A methionine just beyond the last helix of the target, a dehydrogenase, lends a flexible, greasy side chain to an otherwise helical site where nonpolar and charged residues mingle. The binder is a 69-residue helical minibinder.

Target sequence: MSDMDILAIASLSPNEREAKMGQLFQQLMPLSESEQVAALHNLIKEMAEKANDEQYKNLCLTNLKLAAALPDEELKRFLAVRMKASGELPKNLAERDLNLMQESLGEVDAQIRDKITRNMQ

Starting binder: DQDELEYKFRYLLAMLIVLLEHSEGADDIAREVERVIERYRRTGRVTDDAIRRVRELMRRFLRLRARAR

The two are predicted to dock like this:
Amino acid sequence: MSDMDILAIASLSPNEREAKMGQLFQQLMPLSESEQVAALHNLIKEMAEKANDEQYKNLCLTNLKLAAALPDEELKRFLAVRMKASGELPKNLAERDLNLMQESLGEVDAQIRDKITRNMQ
Amino acid sequence: DQDELEYKFRYLLAMLIVLLEHSEGADDIAREVERVIERYRRTGRVTDDAIRRVRELMRRFLRLRARAR
Repeated sequence: MSDMDILAIASLSPNEREAKMGQLFQQLMPLSESEQVAALHNLIKEMAEKANDEQYKNLCLTNLKLAAALPDEELKRFLAVRMKASGELPKNLAERDLNLMQESLGEVDAQIRDKITRNMQ
Repeated sequence: DQDELEYKFRYLLAMLIVLLEHSEGADDIAREVERVIERYRRTGRVTDDAIRRVRELMRRFLRLRARAR
């Protein structure tokens, strides 16, 4: 059974999901860039293979909210790592991630959307 | 790698399209985005210039938003 089960996290209440994903962010931050890419690649692959669209969007919306809370320089690094991790997936999974991330970015508050996009390099 | 450039292009372009869909007063930028898309559809290739163009349009949009306060 996957114990850092991303699907279980997707099923939590919004507040609990935010808390759990915040813990994942804290575990990710001290890793090297290559370790961050590998960790995110595995996480996104599991989401893309196993989550339904509602679960996926719940995770993406929470991810965008938490990422937007980062200082600009940390956010730039996270977005670059996240894009690289997604791009290294098999093509069909990378396309699914792109489409659901696009939908999620359209659904967040404008302040979050602006913060995220202004930090894409 | 052409596949890597294409993914990056599509990723940045998708995010810029979302910005434009949730904005007013950016018609000039929206028209330039349409030309970028049409060129990609016609040629089937992504160059570093295409990616730089998308980033330039994104920066221009965000400057426009900042002036609106």

All structures here are computed, and every effect on binding is a prediction drawn from them, not a measurement.

The binder's first helix runs along the site, from Tyr7 beside the target's Ser86 to His22 beside its Gly106. The third helix meets the target's Asp114 and Arg118. Below, residues numbered up to 69 are the binder's, and higher numbers are the target's. Each round modifies the parent, the best design so far.

Round 1 combines Lys8→Glu and Leu12→Ile in the first helix with Leu62→Phe in the third, and is expected to reduce affinity sharply. Phe62 adds Thr117 to the existing Arg118 contact, but position 8 leaves Met83, position 12 leaves Met120, and Tyr7 slips off Leu98. The thinner first-helix packing may outweigh the gain.

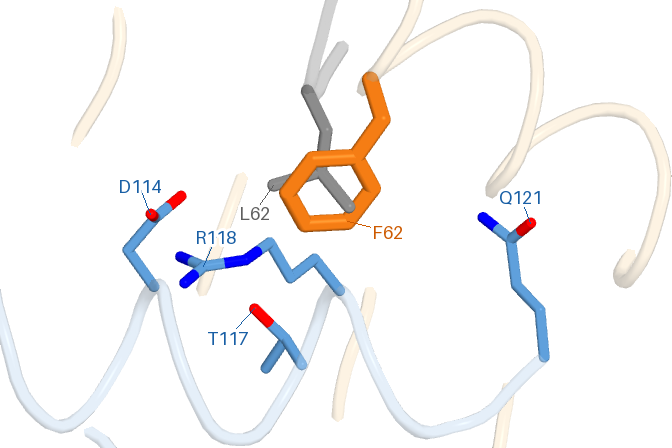
Leu62→Phe near Thr117 and Arg118, with the old side chain gray, the new one orange and target residues blue. Throughout, dashed lines are the polar contacts of just the one model drawn; the text counts only contacts that most of the models share.

In round 2, Tyr7→His and Arg65→Lys are expected to reduce affinity. His7 keeps a hydrogen bond to Ser86, but the smaller ring no longer reaches Ala94 or Leu98. On the third helix, Lys65 retains the charge yet loses the salt bridge to Asp114. Either loss could be responsible.

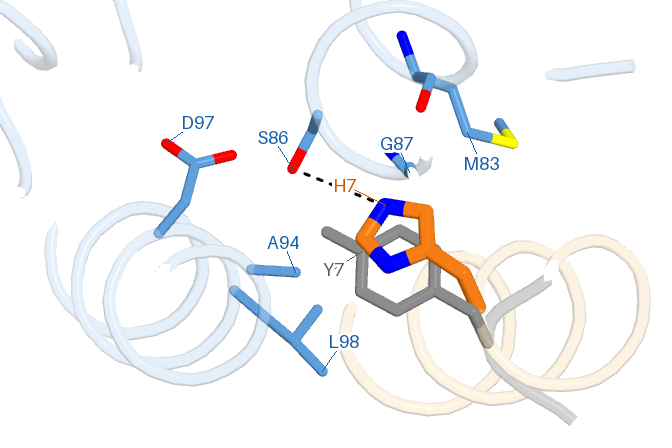
Tyr7→His beside Ser86, Gly87, Ala94 and Leu98.

Round 3 makes Arg10→Leu and Tyr11→Glu, and predicted affinity falls steeply. No reliable bound arrangement emerges. In the parent, Arg10 only grazes Glu95 and Leu98, while Tyr11 lies against Met83 and Leu98, nonpolar neighbors that would probably suit a carboxylate poorly.

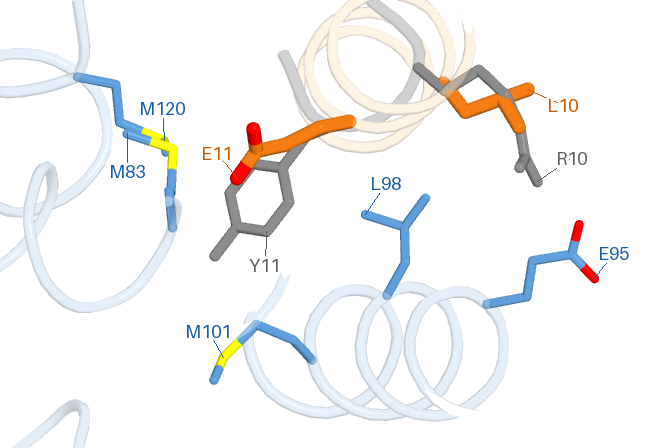
Tyr11→Glu and Arg10→Leu near Met83, Glu95 and Leu98.

Round 4 brings Arg10→Lys, Leu12→Met and, in the third helix, Arg55→Phe. Lower affinity is expected. Lys10 forms a salt bridge with Glu95, but Met12 gives up Met120, Phe55 only brushes Gln121, and Leu62 leaves Arg118. An exposed ion pair may be poor compensation for lost packing.

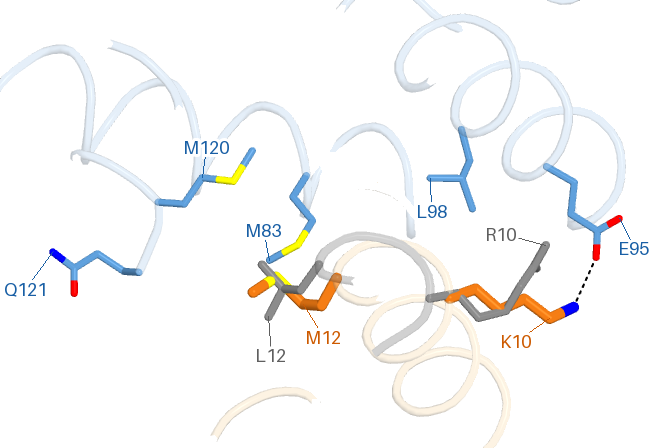
Arg10→Lys and Leu12→Met with Glu95, Met120 and Gln121.

Tyr11→Leu and Met58→Ile, in round 5, are expected to leave affinity about unchanged. Leu11 holds Met83 and Leu98 and adds Met120, suggesting that a nonpolar side chain can serve here without a ring. Position 58, in the third helix, stays marginal, and Tyr7 trades its hydrogen bonds for one to Asp97. The parent is retained.

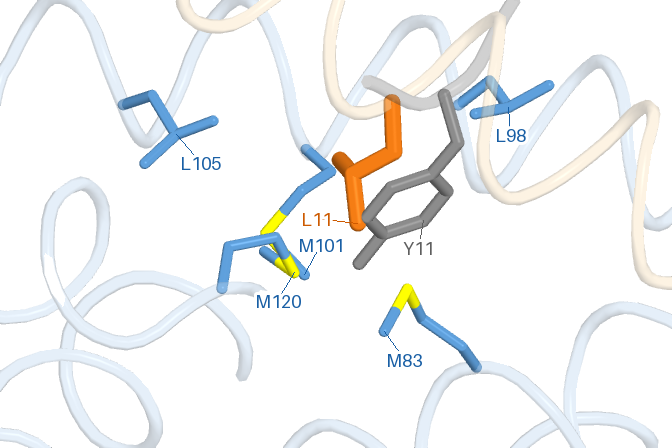
Tyr11→Leu among Met83, Leu98 and Met120.

Round 6 pairs Arg10→Ala with Arg55→Phe, for a large expected reduction in affinity. Ala10 skims Leu98, Phe55 rests on Gln121 as arginine did, and Leu12 loses Met120. These modest shifts do not explain so large an effect.

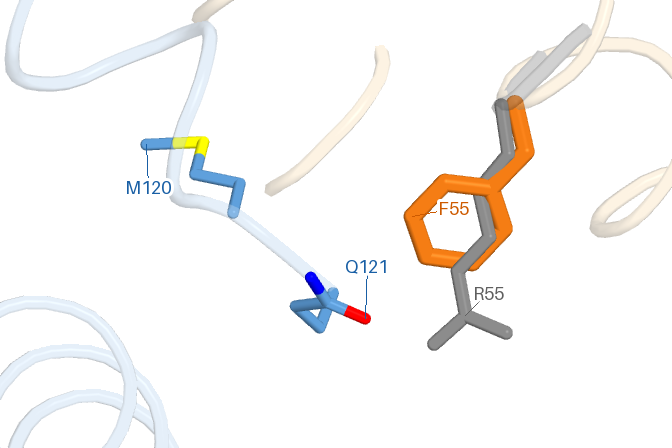
Arg55→Phe beside Met120 and Gln121.

With Lys8→Glu and Leu19→Met, round 7 is expected to reduce affinity. Farther along the first helix, Met19 keeps Thr117 but exchanges Arg113 for Met120, which Leu12 releases. Glu8 leaves Met83 and Tyr7 loses Leu98, so the cost cannot be assigned to one substitution.

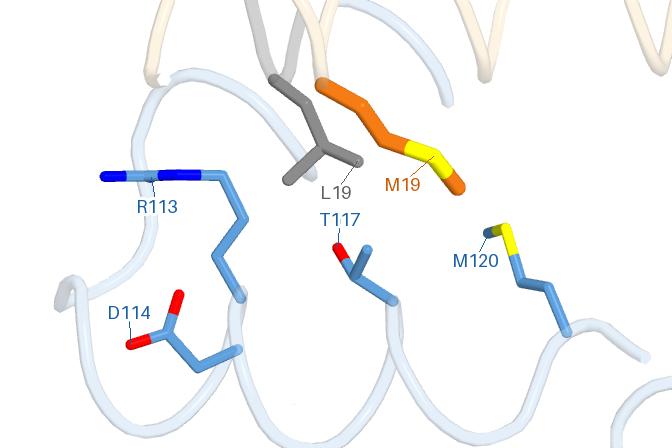
Leu19→Met near Arg113, Thr117 and Met120.

Round 8 introduces Tyr7→Leu and Leu19→Phe, and a steep drop in affinity is expected. The binder's placement becomes uncertain. Leucine lacks the hydroxyl and broad ring that tyrosine offers to Ser86, Gly87 and Ala94, while phenylalanine may fit awkwardly against Arg113 and Thr117.

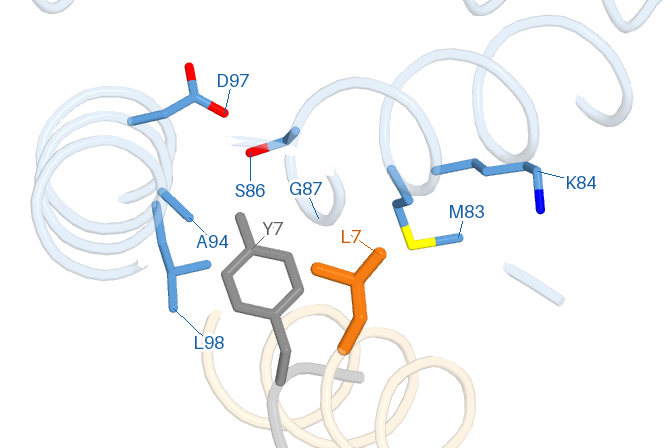
Tyr7→Leu near Ser86, Gly87, Ala94 and Leu98.

Lys8→Glu, Leu19→Lys and Met58→Arg make up round 9, which is expected to reduce affinity greatly. Arg58 gains hydrogen bonds to the target backbone around Thr117. However, Lys19 loses Arg113, perhaps through charge repulsion, and His22 loses its hydrogen bond to the Gly106 backbone. Positions 8 and 12 again part from their methionines.

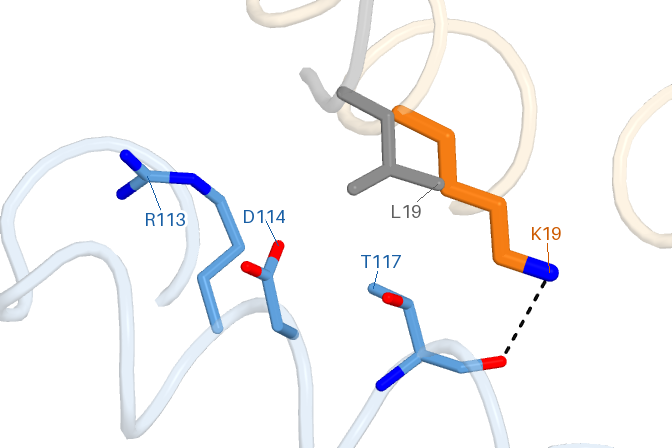
Leu19→Lys beside Arg113, Asp114 and Thr117.

In round 10, Thr43→Arg and Leu62→Trp are expected to enhance affinity. Where leucine touches only Arg118, the broad indole spreads across Asp114, Thr117 and Arg118. This is a plausible source of the gain, although Arg43, in the second helix and without a lasting target contact, could act indirectly. Both substitutions pass into the new parent.

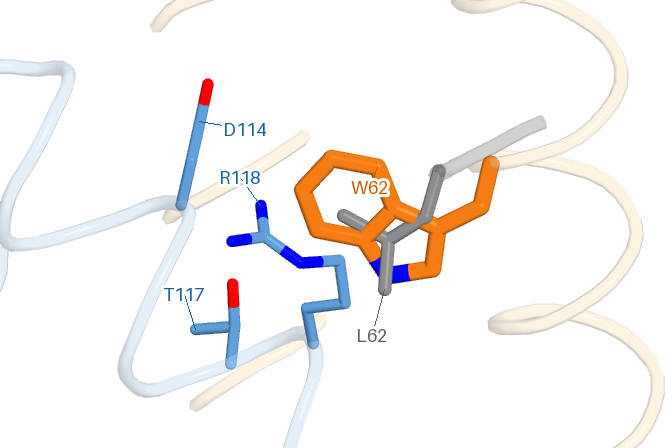
Leu62→Trp against Asp114, Thr117 and Arg118.

Round 11 applies Asp3→Glu and Trp62→Asn, and affinity is expected to fall. Near the start of the first helix, Glu3 loses the salt bridge that aspartate makes with Lys91, despite having the same charge. Asn62 hydrogen-bonds to the Thr117 backbone but packs only against Arg118, covering less surface than tryptophan.

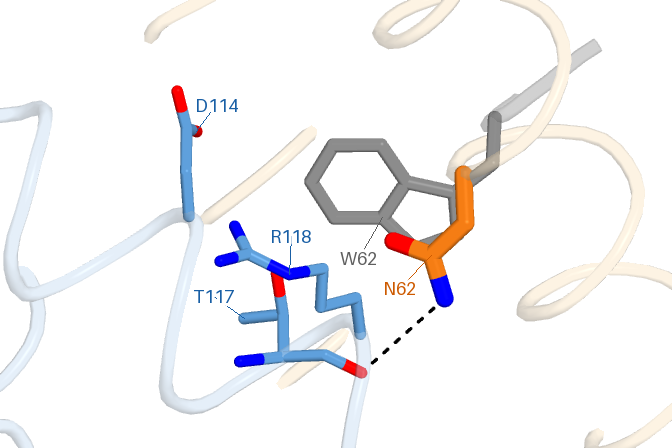
Trp62→Asn near Asp114, Thr117 and Arg118.

Round 12 combines Arg10→Lys, Ala14→Lys and Trp62→Lys, and enhanced affinity is expected. In the middle of the first helix, Ala14 touches only Gln102, whereas Lys14 also lies along Leu98 and hydrogen-bonds to Asn99 and, through its backbone, to Gln102. Lys62 packs against Thr117 and Arg118 and bonds to the Met120 backbone.

Both lysines seem to use their hydrocarbon stems for packing and their tips for polar contacts. Lys10, by contrast, drops the Glu95 salt bridge that Arg10 makes in this parent. Individual contributions are unresolved, and all three substitutions are carried forward.

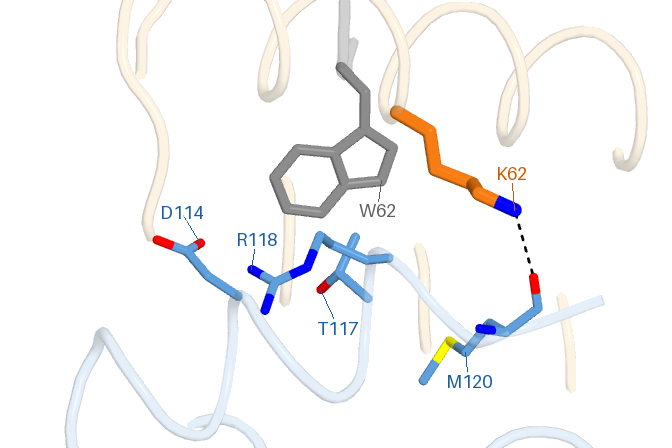
Trp62→Lys with Thr117, Arg118 and Met120.

For round 13, Tyr11→Arg, Arg65→Glu and Arg69→Lys, the expectation is a severe reduction in affinity. No dependable complex is modeled. Arg11 would bring charge to the Met83 and Leu98 patch, and Glu65 would face Asp114 with a like charge. Lys69, in the binder's tail, preserves a positive charge that lies near Arg118 in the parent.

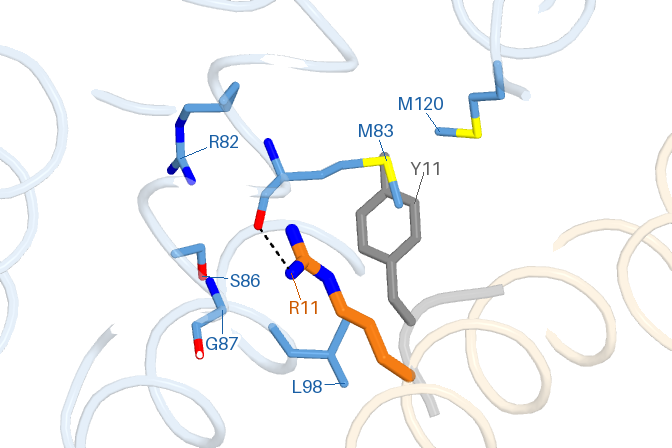
Tyr11→Arg near Met83, Leu98 and Met120.

Round 14 makes Glu4→Ala and Lys62→His, with little change in expected affinity. Position 4, early in the first helix, has no persistent contact either way. His62 covers Asp114, Thr117 and Arg118 and hydrogen-bonds to Thr117 and the Arg118 backbone, apparently a fair exchange for lysine's contacts. The parent stands.

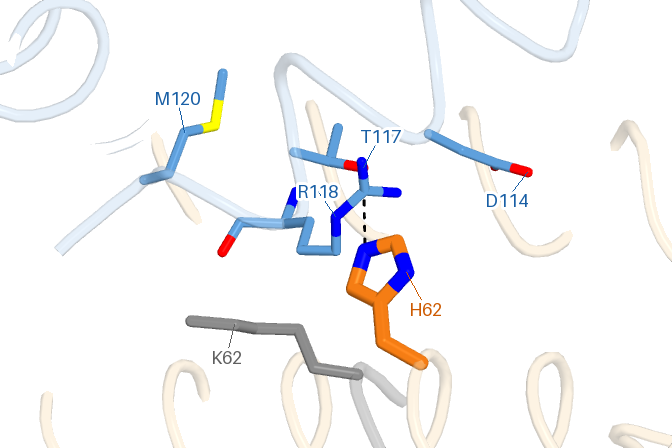
Lys62→His against Asp114, Thr117 and Arg118.

Lys62→Ser and Arg65→Ser, in round 15, are expected to reduce affinity substantially. Ser62 keeps only Arg118, and Ser65 offers Asp114 no salt bridge. Shortening both side chains probably loosens the third helix's hold.

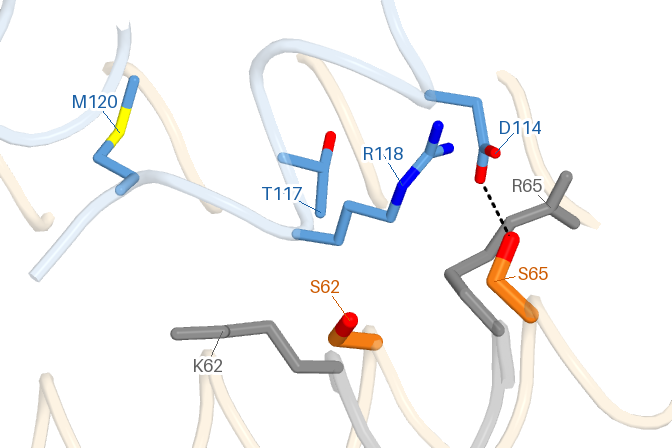
Lys62→Ser and Arg65→Ser opposite Asp114, Thr117 and Arg118.

Round 16 brings Tyr7→Asp, Leu12→Ala and Arg69→Lys, and far weaker binding is predicted. The model finds no convincing placement. Leu12 merely grazes Gln121 in this parent, so suspicion falls mainly on Asp7, a short, charged replacement for a ring that spans Met83 to Leu98.

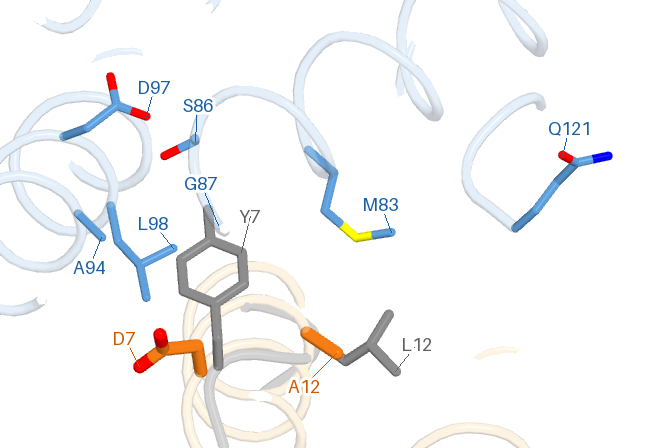
Tyr7→Asp and Leu12→Ala, laid onto the parent's pose, near Met83, Ser86, Leu98 and Gln121.

In round 17, Lys8→Glu and Val33→Leu are expected to enhance affinity, and both are kept. Neither position 8 nor position 33, in the second helix, steadily touches the target before or after. Tyr11 regains Met120, but the contacts leave the gain largely unexplained. Glu8 also appears in three weaker variants, whose parent still has Lys8 against Met83, so context may matter.

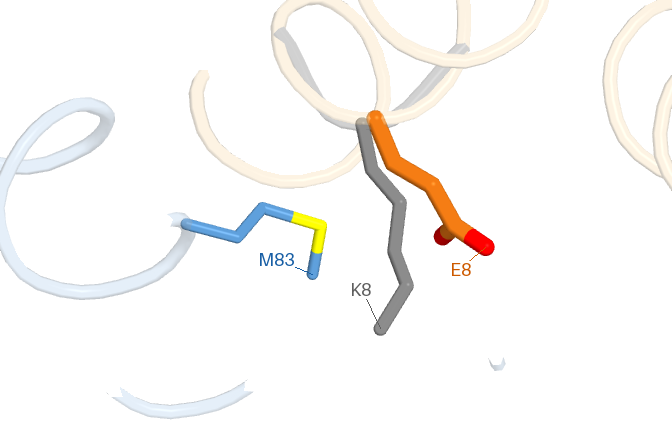
Lys8→Glu near Met83.

This last variant is the best overall, with a confidently modeled interface and much higher predicted affinity than the starting binder. It carries Lys8→Glu, Arg10→Lys, Ala14→Lys, Val33→Leu, Thr43→Arg and Leu62→Lys.

Final binder: DQDELEYEFKYLLKMLIVLLEHSEGADDIARELERVIERYRRRGRVTDDAIRRVRELMRRFKRLRARAR

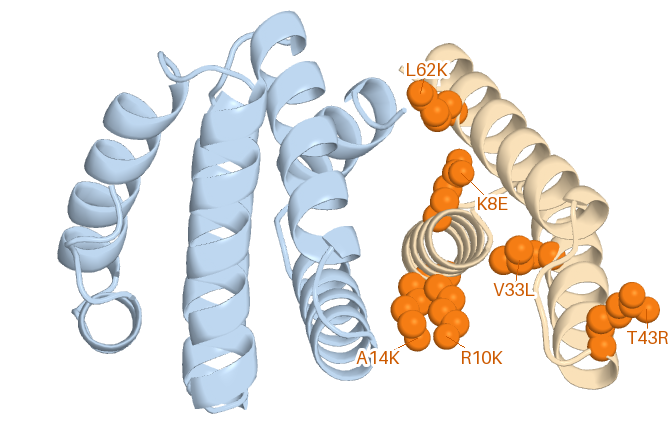
The final complex, with the target pale blue, the binder pale orange and side chains that differ from the start as orange spheres.

The predictions favor a first helix that covers the target's nonpolar surface. That means tyrosine at position 7 against Ser86 and Leu98, tyrosine or leucine at 11 among Met83, Leu98 and Met120, and leucine at 19 by Arg113 and Thr117. Lysine at 14 adds packing and a hydrogen bond to Asn99. Met15, Val18 and His22 complete this face but are never varied.

At the edges, the favored designs pair Asp3 with Lys91 and Arg65 with Asp114, and place tryptophan, lysine or histidine at 62 across Thr117 and Arg118. Since every substitution is made alongside others, these preferences remain inferences. The models argue against smaller residues at 7, charge at 11 or 19, serine or asparagine at 62, and giving up the arginine at 65.